Biochemist: Let's start with the surface this 87-residue minibinder covers: a patch of loops, strand and helix on a C40 family peptidase from Mycobacteriales, rich in tyrosines, with acidic side chains close by. The chain shown may be only one domain of the protein.
Target sequence: MPQLMFPAPPQQSAPPAPKTTGEVAVEAAESKLGSSYSYGSAGPDSFDCSGLVQWSYEQAGVELPRTSYEQLDAGTPVGMDDLQPGDLVSFYGGEHSALYAGDGKVVHAATSGTGVVMSPISDMPVSGARRF
Starting binder: SKEEERRVNALAARLAAVMQAVQEAYAAGPLTLARVDEFERKLKELDRKLSKYKDSDDYDVRMGVKMAKYLIGKYQRFLKEARKAAQ

Folding the sequences together gives this model.
């Protein structure tokens, strides 16, 4: 387990019900846990924060903007009590983007020291959430 | 720079160790004042060292400092409440 995060690795894919676009995207992001962080990268082998989000939604057939600030302005606003897997959670006033993975956690390309990891939402100051 | 990244990453790793120790100590029961003092001192030292890099020209360095300081603040607020409970 990385840092202060409480143990809760993401569960595997949901049972046979059709997956939502968000579920497809976040599962794609989860497949990249452990990948390197590289500024300006959008996959498939390394990512920055918004690049991981963009790449993940591309796997679900959805084109998203490249930057975290544009991502915060896209899609439909979502309340923090209404998060579903794959919703974008924005942090630090729009400087950082992540995908909600359930159980109060996000998957994101965090820093060059950590790469793509799972983190509790409570570890970062939320700026908003979006659904595509 | 790479040197700044390495230094900030090392400080973040030390922060992670302090956070883990706080969690383990609290899981064992309410924190004593001595434990609160110890953790507050360690967090204050890390905050001071991280501040050296807060205005770096390197975006990744600035973001790493910002992330670490947010967590330090969260734990400092927790410890402040733990101190009240122990008094």
């Amino acid at each position: 387990m990385p840092q202060l995060m409480f143990p809760a690795p993401p569960q595997q894919s949901a049972p046979p019900a059709p997956k939502t676009t968000g579920e497809v995207a976040v599962e794609a992001a989860e497949s990249k846990l452990g990948s390197s962080y590289s500024y300006g990268s959008a996959g498939p082998d390394s990512f920055d924060c918004s690049g991981l989000v963009q790449w993940s939604y591309e796997q679900a057939g959805v084109e998203l903007p490249r930057t975290s600030y544009e991502q915060l302005d896209a899609g439909t606003p979502v309340g923090m009590d209404d998060l579903q897997p794959g919703d974008l959670v924005s942090f630090y006033g729009g400087e950082h983007s992540a995908l909600y993975a359930g159980d109060g956690k996000v998957v994101h390309a965090a820093t060059s020291g950590t790469g793509v990891v799972m983190s509790p939402i409570s570890d970062m100051p939320v700026s908003g959430a979006r659904r595509f | 720079s790479k040197e700044e990244e390495r230094r900030v990453n090392a400080l973040a790793a030390r922060l992670a160790a302090v956070m883990q120790a706080v969690q383990e100590a609290y899981a064992a029961g309410p924190l004593t004042l001595a434990r609160v003092d110890e953790f507050e001192r360690k967090l204050k030292e890390l905050d001071r060292k991280l501040s050296k890099y807060k205005d770096s020209d390197d975006y990744d360095v600035r973001m790493g400092v910002k992330m670490a300081k947010y967590l330090i603040g969260k734990y400092q607020r927790f410890l402040k409440e733990a101190r009240k409970a122990a008094q």
Which binder residues do the work at the outset?

Structural biologist: Mostly helix 3. Y59 and D60 meet the target's Y39 and Y37, M63 and K66 sit by Y92 and E95, M67 lies across Y92, H96 and T111, and Y70, L71 and K74 cover the stretch from S122 to P125. Everything here, poses and outcomes alike, is computed from modelled complexes of binder and target, not measured.

Biochemist: The first change is L to Q at position 71 in helix 3, where the leucine rests on the target's D123. How does it fare?

Structural biologist: It scores below the parent, so L71 stays. The leucine's contact with D123 is gone, and the model finds no reliable placement for the glutamine. Perhaps a polar side chain can't replace the greasy contact here.

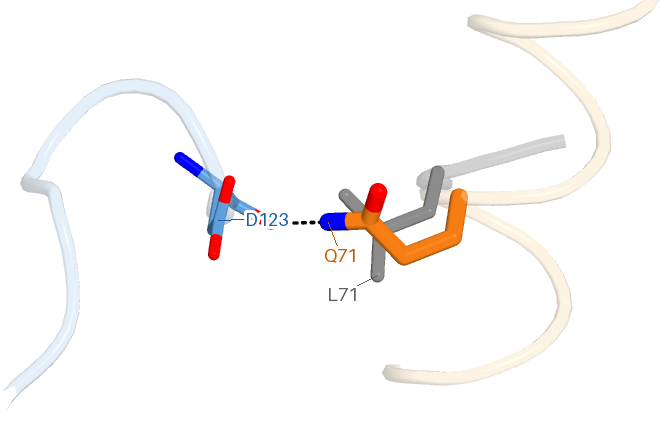
L71Q beside the target's D123, with the old side chain in gray, the new one in orange and the target in blue. Throughout, dashed lines are the polar contacts of just the one model drawn; the text counts only contacts that most of the models share.

Biochemist: Next, two changes together: Q to N at position 23 in helix 1, and Y to E at position 70 in helix 3. What is predicted?

Structural biologist: A large drop in affinity, and neither change is kept. Q23 had no steady contact with the target, while Y70 lies against D123, M124 and P125. Neither new side chain is placed with confidence. Glutamate would bring negative charge close to D123, a likely problem, but the pair was tested together, so the blame can't be assigned.

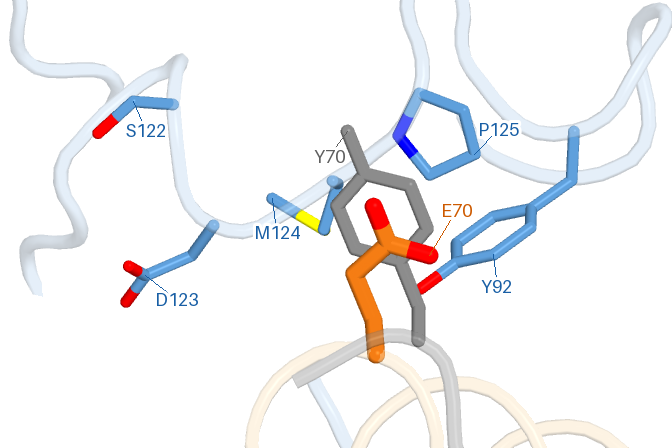
Y70E, drawn with the target's Y92, S122, D123, M124 and P125.

Biochemist: Now M to L at position 67, also in helix 3. Both are hydrophobic, so does the swap matter?

Structural biologist: It does: the mutant is predicted to be strongly deleterious, and the parent keeps M67. The methionine touches Y92, H96 and T111 on the target, and the leucine's position there is unresolved. One inference is that the shorter, branched side chain fills this site less well.

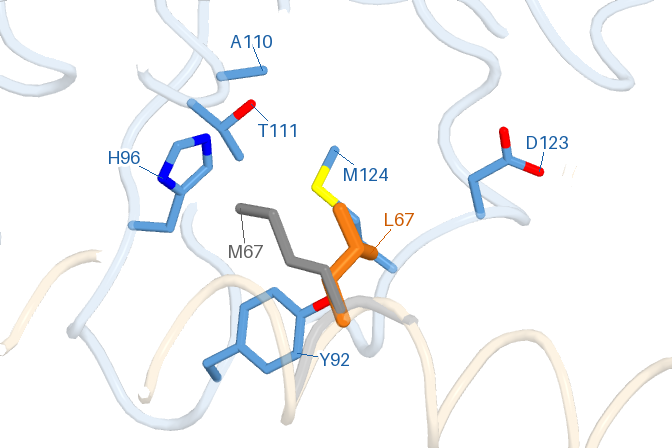
M67L laid onto the parent's pose, near the target's Y92, H96, A110, T111, D123 and M124.

Biochemist: Back to position 70, with Y to F this time. That removes only the hydroxyl.

Structural biologist: Predicted affinity increases, and F70 is carried forward into a new parent. The contacts are the same before and after: D123, M124 and P125. Since the tyrosine's hydroxyl made no listed hydrogen bond to the target, a plausible reading is that burying it brought a cost and no return.

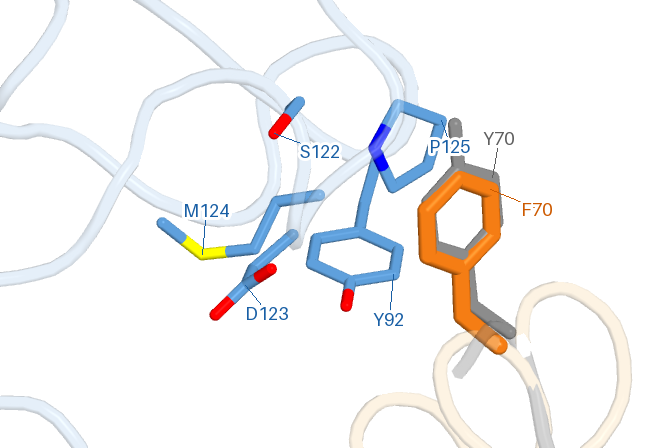
Y70F, with the target's Y92, S122, D123, M124 and P125.

Biochemist: On that F70 parent, M to Q at position 67. Glutamine is about as long as methionine, but polar.

Structural biologist: This mutant scores below the parent and is dropped. M67 had been lying against Y92, H96 and A110. Q67 instead hydrogen-bonds through its side chain to the backbone of the target's D123. Elsewhere, Y59 loses Y39, and D60 trades Y37 for a hydrogen bond to S112. The new bond probably doesn't repay the lost hydrophobic contact.

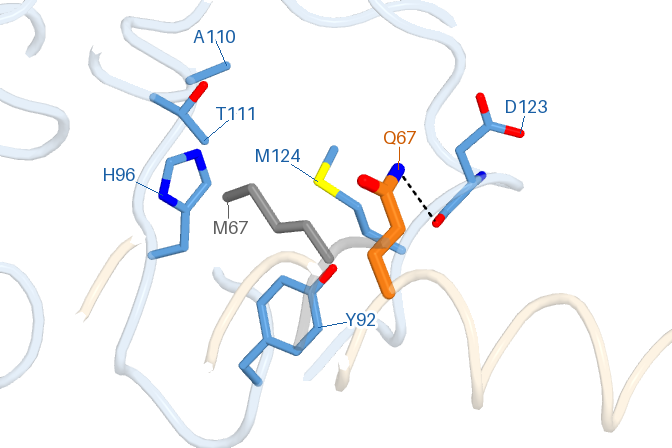
M67Q, with the target's Y92, H96, A110, T111, D123 and M124.

Biochemist: Position 70 again, F to W. The ring stays aromatic but grows.

Structural biologist: It is predicted to be strongly deleterious, so F70 remains. The phenylalanine's contacts with D123, M124 and P125 have no dependable counterpart in the tryptophan model. The larger ring may simply be too big for the space.

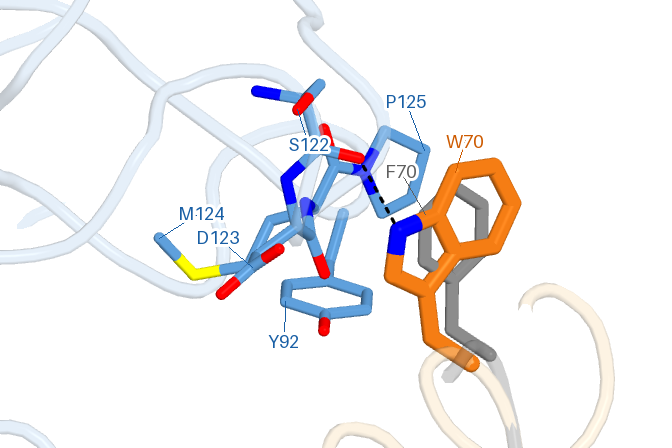
F70W, with the target's Y92, S122, D123, M124 and P125.

Biochemist: Then a pair in helix 3: Y to H at position 59 and M to Q at position 67.

Structural biologist: The double mutant falls far below the parent, and neither change is kept. Y59 had touched Y39 and hydrogen-bonded through its side chain to the backbone of E95; M67 had covered Y92, H96 and A110. Neither replacement has a trustworthy position. M67Q alone was also unfavorable, which makes it a suspect, but this result says little about histidine at 59.

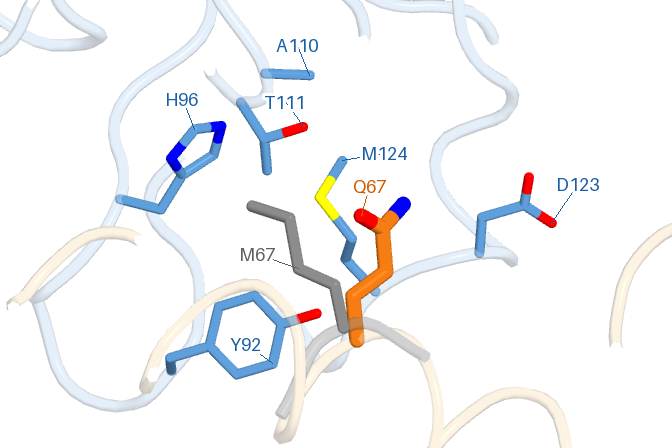
M67Q from the double mutant, with the target's Y92, H96, A110, T111, D123 and M124.

Biochemist: What about D to R at position 60, which faces the target's tyrosines?

Structural biologist: Predicted affinity decreases sharply, and D60 is retained. The aspartate hydrogen-bonds to Y37 and also touches Y39. The arginine is longer and reverses the charge, so it probably can't take over that compact polar contact; the model gives it no clear position.

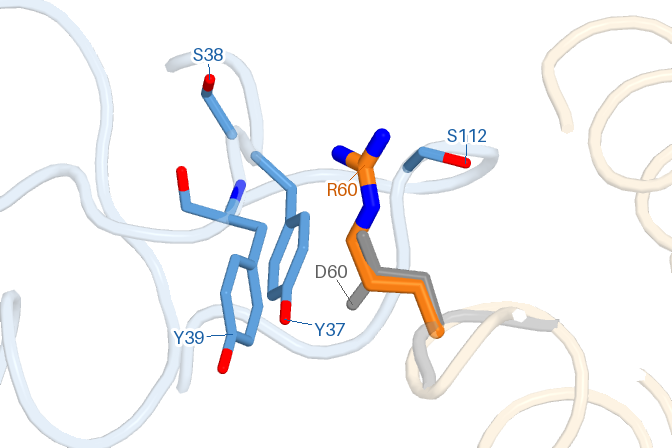
D60R laid onto the parent's pose, with the target's Y37, S38, Y39 and S112.

Biochemist: M to L at position 67 comes up once more, now with F70 in the background. Does the new parent change the answer?

Structural biologist: No, the mutant again scores far below its parent, and M67 stays. The methionine's contacts with Y92, H96 and A110 are not reliably recovered. Leucine did badly with either Y70 or F70 nearby, which fits the idea that the site favors methionine's longer, unbranched side chain.

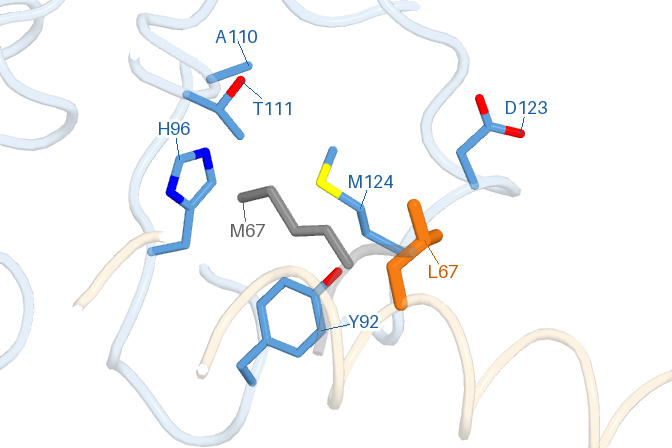
M67L in the F70 background, with the target's Y92, H96, A110, T111, D123 and M124.

Biochemist: Over to helix 1, with E to L at position 5.

Structural biologist: That is strongly deleterious by prediction, and the parent is unchanged. E5 hydrogen-bonds to the target's S112 and rests against it. Leucine can't make that hydrogen bond through its side chain, which may be the reason, and its modelled position is uncertain.

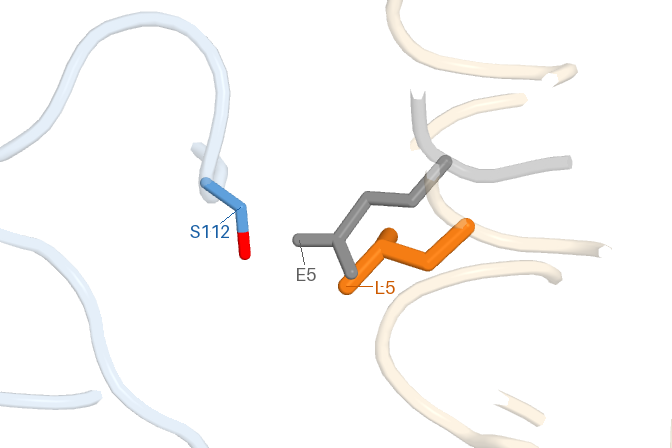
E5L beside the target's S112.

Biochemist: Position 71 returns, this time as L to Y.

Structural biologist: The mutant scores far below the parent, so leucine holds its place. Its contact with D123 isn't convincingly replaced. Glutamine did poorly here because, perhaps, it is polar; tyrosine is also bulkier. Both results fit a site that prefers a compact, greasy side chain.

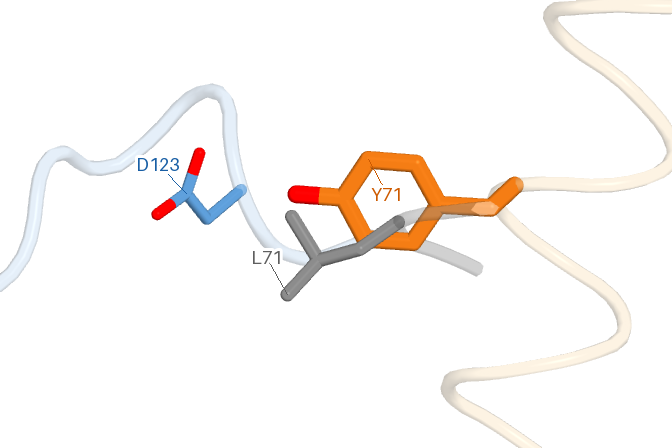
L71Y beside the target's D123.

Biochemist: And F to L at position 70, which keeps the hydrophobic character but removes the ring?

Structural biologist: A steep predicted loss, and F70 stays. The phenylalanine sits against D123, M124 and P125, and the leucine has no settled place among them. Being hydrophobic seems not to be enough; the flat aromatic ring appears to matter.

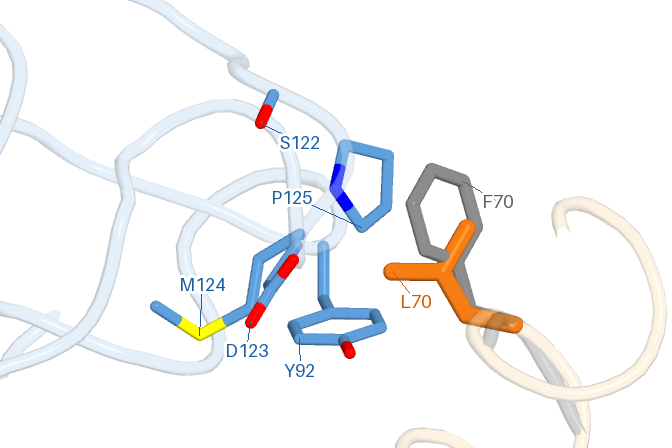
F70L laid onto the parent's pose, with the target's Y92, S122, D123, M124 and P125.

Biochemist: Two changes next: S to D at position 51 in helix 2, and Y to H at position 59 in helix 3.

Structural biologist: Together they are predicted to be beneficial, and both D51 and H59 go into the new parent. The contacts don't explain why. Position 51 has no steady target contact before or after, and H59 makes only a light touch on Y39, without the tyrosine's hydrogen bond to the backbone of E95. The gain belongs to the pair, as neither change was tested alone.

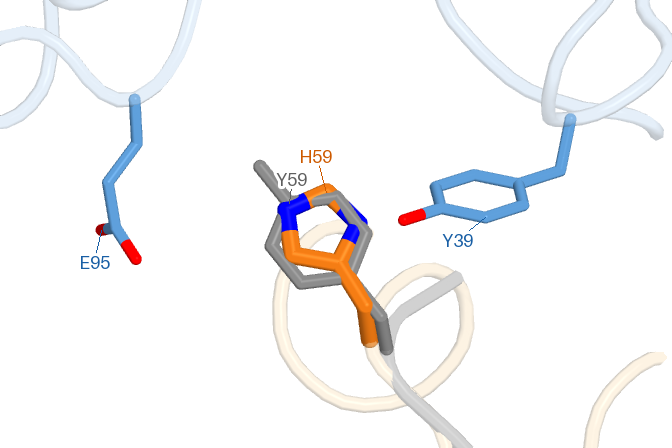
Y59H, with the target's Y39 and E95.

Biochemist: On that parent, N to K at position 9 in helix 1 joins F to M at position 70.

Structural biologist: The double mutant is predicted to bind much more weakly, and both changes are discarded. N9 hydrogen-bonds to S112 and touches G113, while F70 covers D123, M124 and P125. Neither new residue is placed reliably. Methionine lacks the aromatic ring, a possible factor, but lysine at 9 could be equally responsible.

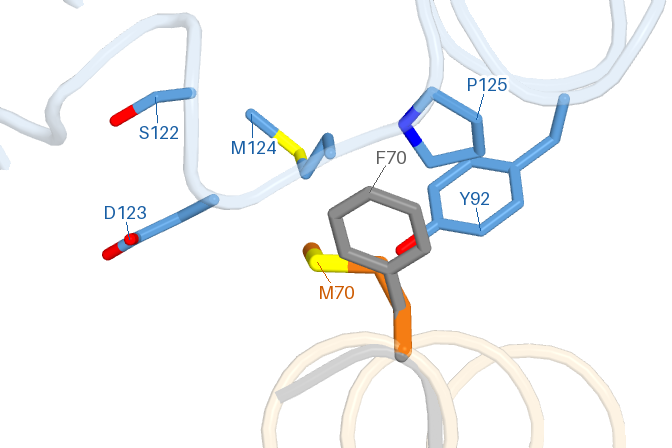
F70M laid onto the parent's pose, with the target's Y92, S122, D123, M124 and P125.

Biochemist: M to Q at position 67 is tried again, now alongside D51 and H59.

Structural biologist: It scores far below this parent, a larger drop than the same change gave alone before. M67 was resting on Y92 and H96, and this time the glutamine shows no dependable contact at all. The likeliest reason is still polarity in a place that suits a hydrophobic side chain.

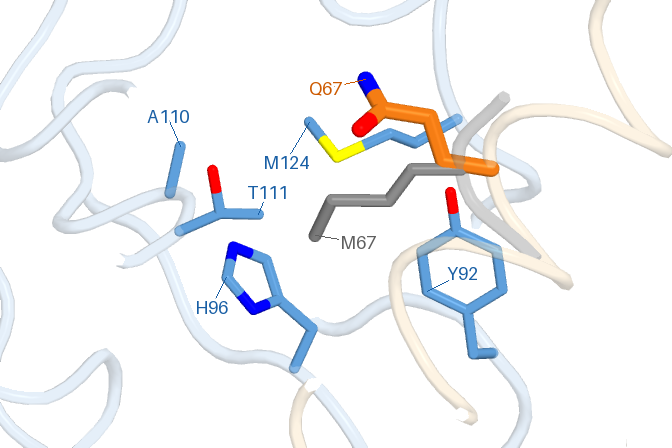
M67Q in the D51 and H59 background, with the target's Y92, H96, A110, T111 and M124.

Biochemist: K to Q at position 66 takes away a positive charge. What follows?

Structural biologist: A large predicted loss, so K66 is kept. The lysine forms a salt bridge with the target's E95 and lies against Y92. Glutamine is neutral and can't form that salt bridge, which probably accounts for much of the drop. Its own position is poorly defined.

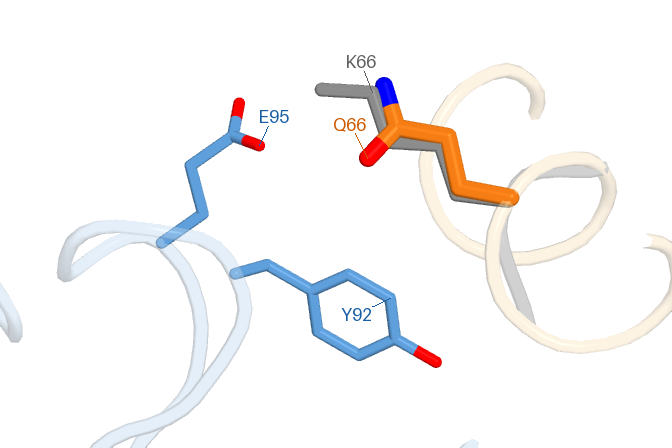
K66Q laid onto the parent's pose, with the target's Y92 and E95.

Biochemist: In helix 1, M to R at position 19. The methionine has no steady contact with the target.

Structural biologist: This mutant scores above the parent, and R19 is carried forward. The arginine forms a salt bridge with D123, which K74 also engages from helix 3, and M67 picks up contact with A110. Adding positive charge opposite an acidic residue is the likely source of the gain.

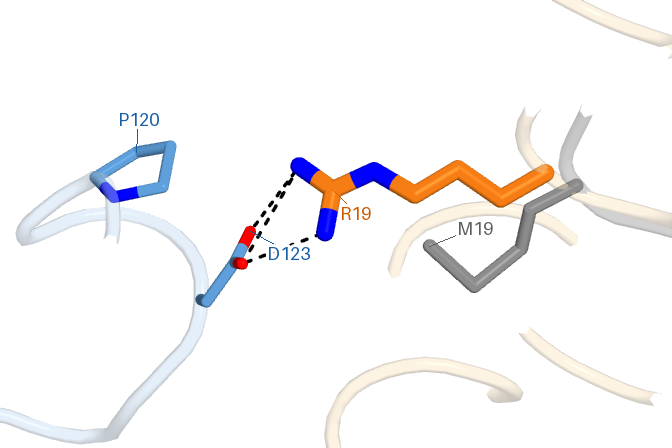
M19R, with the target's P120 and D123.

Biochemist: With R19 in place, E to L at position 5 and F to L at position 70 are made together.

Structural biologist: Strongly deleterious, according to the prediction, and the parent stands. E5's hydrogen bond to S112 and F70's contacts with D123, M124 and P125 both lack a reliable replacement. Each change was also harmful by itself in an earlier parent, so the result is consistent, though it doesn't divide the loss between them.

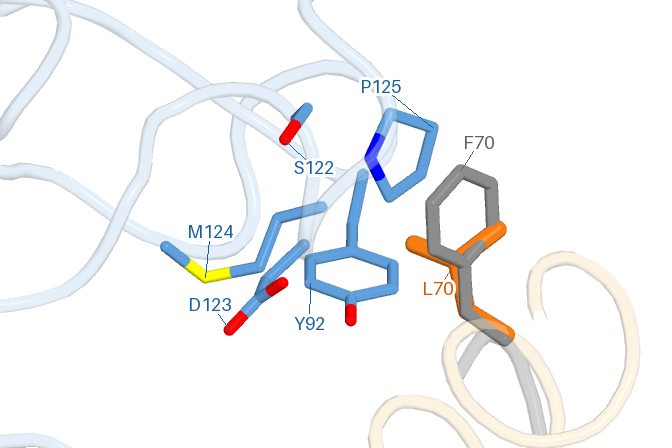
F70L from the double mutant, laid onto the parent's pose, with the target's Y92, S122, D123, M124 and P125.

Biochemist: Lastly, H to I at position 59.

Structural biologist: Predicted affinity decreases, and H59 remains. Both side chains rest on the target's Y39, so the contacts don't account for the difference. Isoleucine is neither polar nor aromatic, and that may count against it.

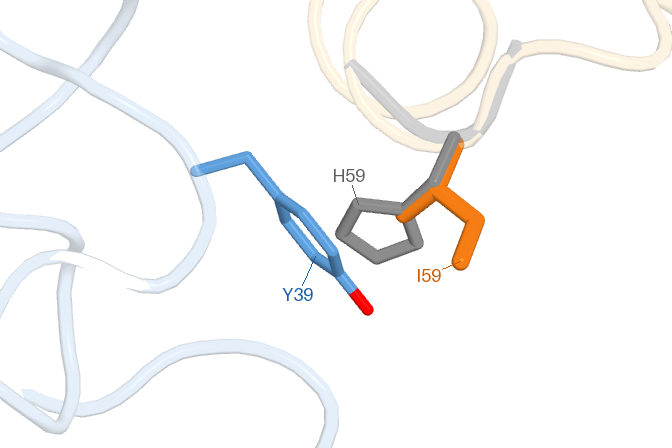
H59I beside the target's Y39.

Biochemist: So which design finishes on top?

Structural biologist: The M19R mutant, which carries S51D, Y59H and Y70F as well. It is predicted to score far above the starting design, with a confidently modelled interface.
Final binder: SKEEERRVNALAARLAAVRQAVQEAYAAGPLTLARVDEFERKLKELDRKLDKYKDSDDHDVRMGVKMAKFLIGKYQRFLKEARKAAQ

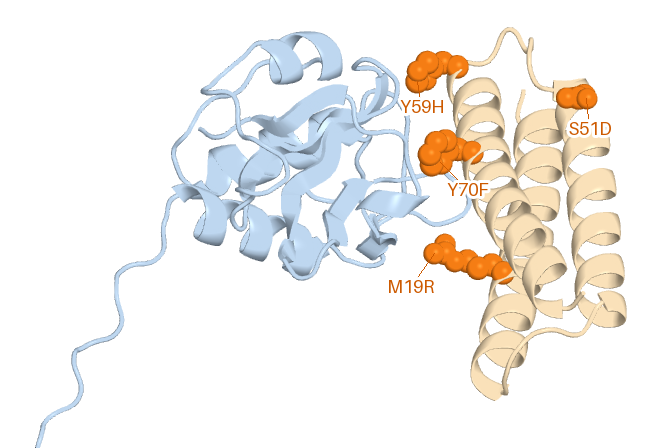
The whole final complex, with the target in pale blue, the binder in pale orange and the side chains that differ from the start as orange spheres.

Biochemist: What does this target want from a binder, then?

Structural biologist: The predictions favor a helix 3 that matches the surface residue by residue. Position 70 wants a phenylalanine against D123, M124 and P125: tyrosine is acceptable but scores lower, while tryptophan and leucine are too costly. Position 67 wants methionine over Y92 and H96, not leucine or glutamine. Position 71 wants leucine beside D123, not glutamine or tyrosine.

Biochemist: And the polar positions?

Structural biologist: Keep D60 for Y37, K66 for E95 and E5 for S112; the replacements tried there, D60R, K66Q and E5L, all score far lower. Positive charge near D123 is favored, as R19 shows, and K74 makes a similar salt bridge, though it was never varied. N9 also reaches S112, but its only change came paired with F70M, so its importance is less certain. Histidine at 59 scores above isoleucine, yet its advantage over tyrosine was seen only together with S51D. Above all, avoid polar swaps at the hydrophobic contacts, and avoid removing or reversing the charges that face the target.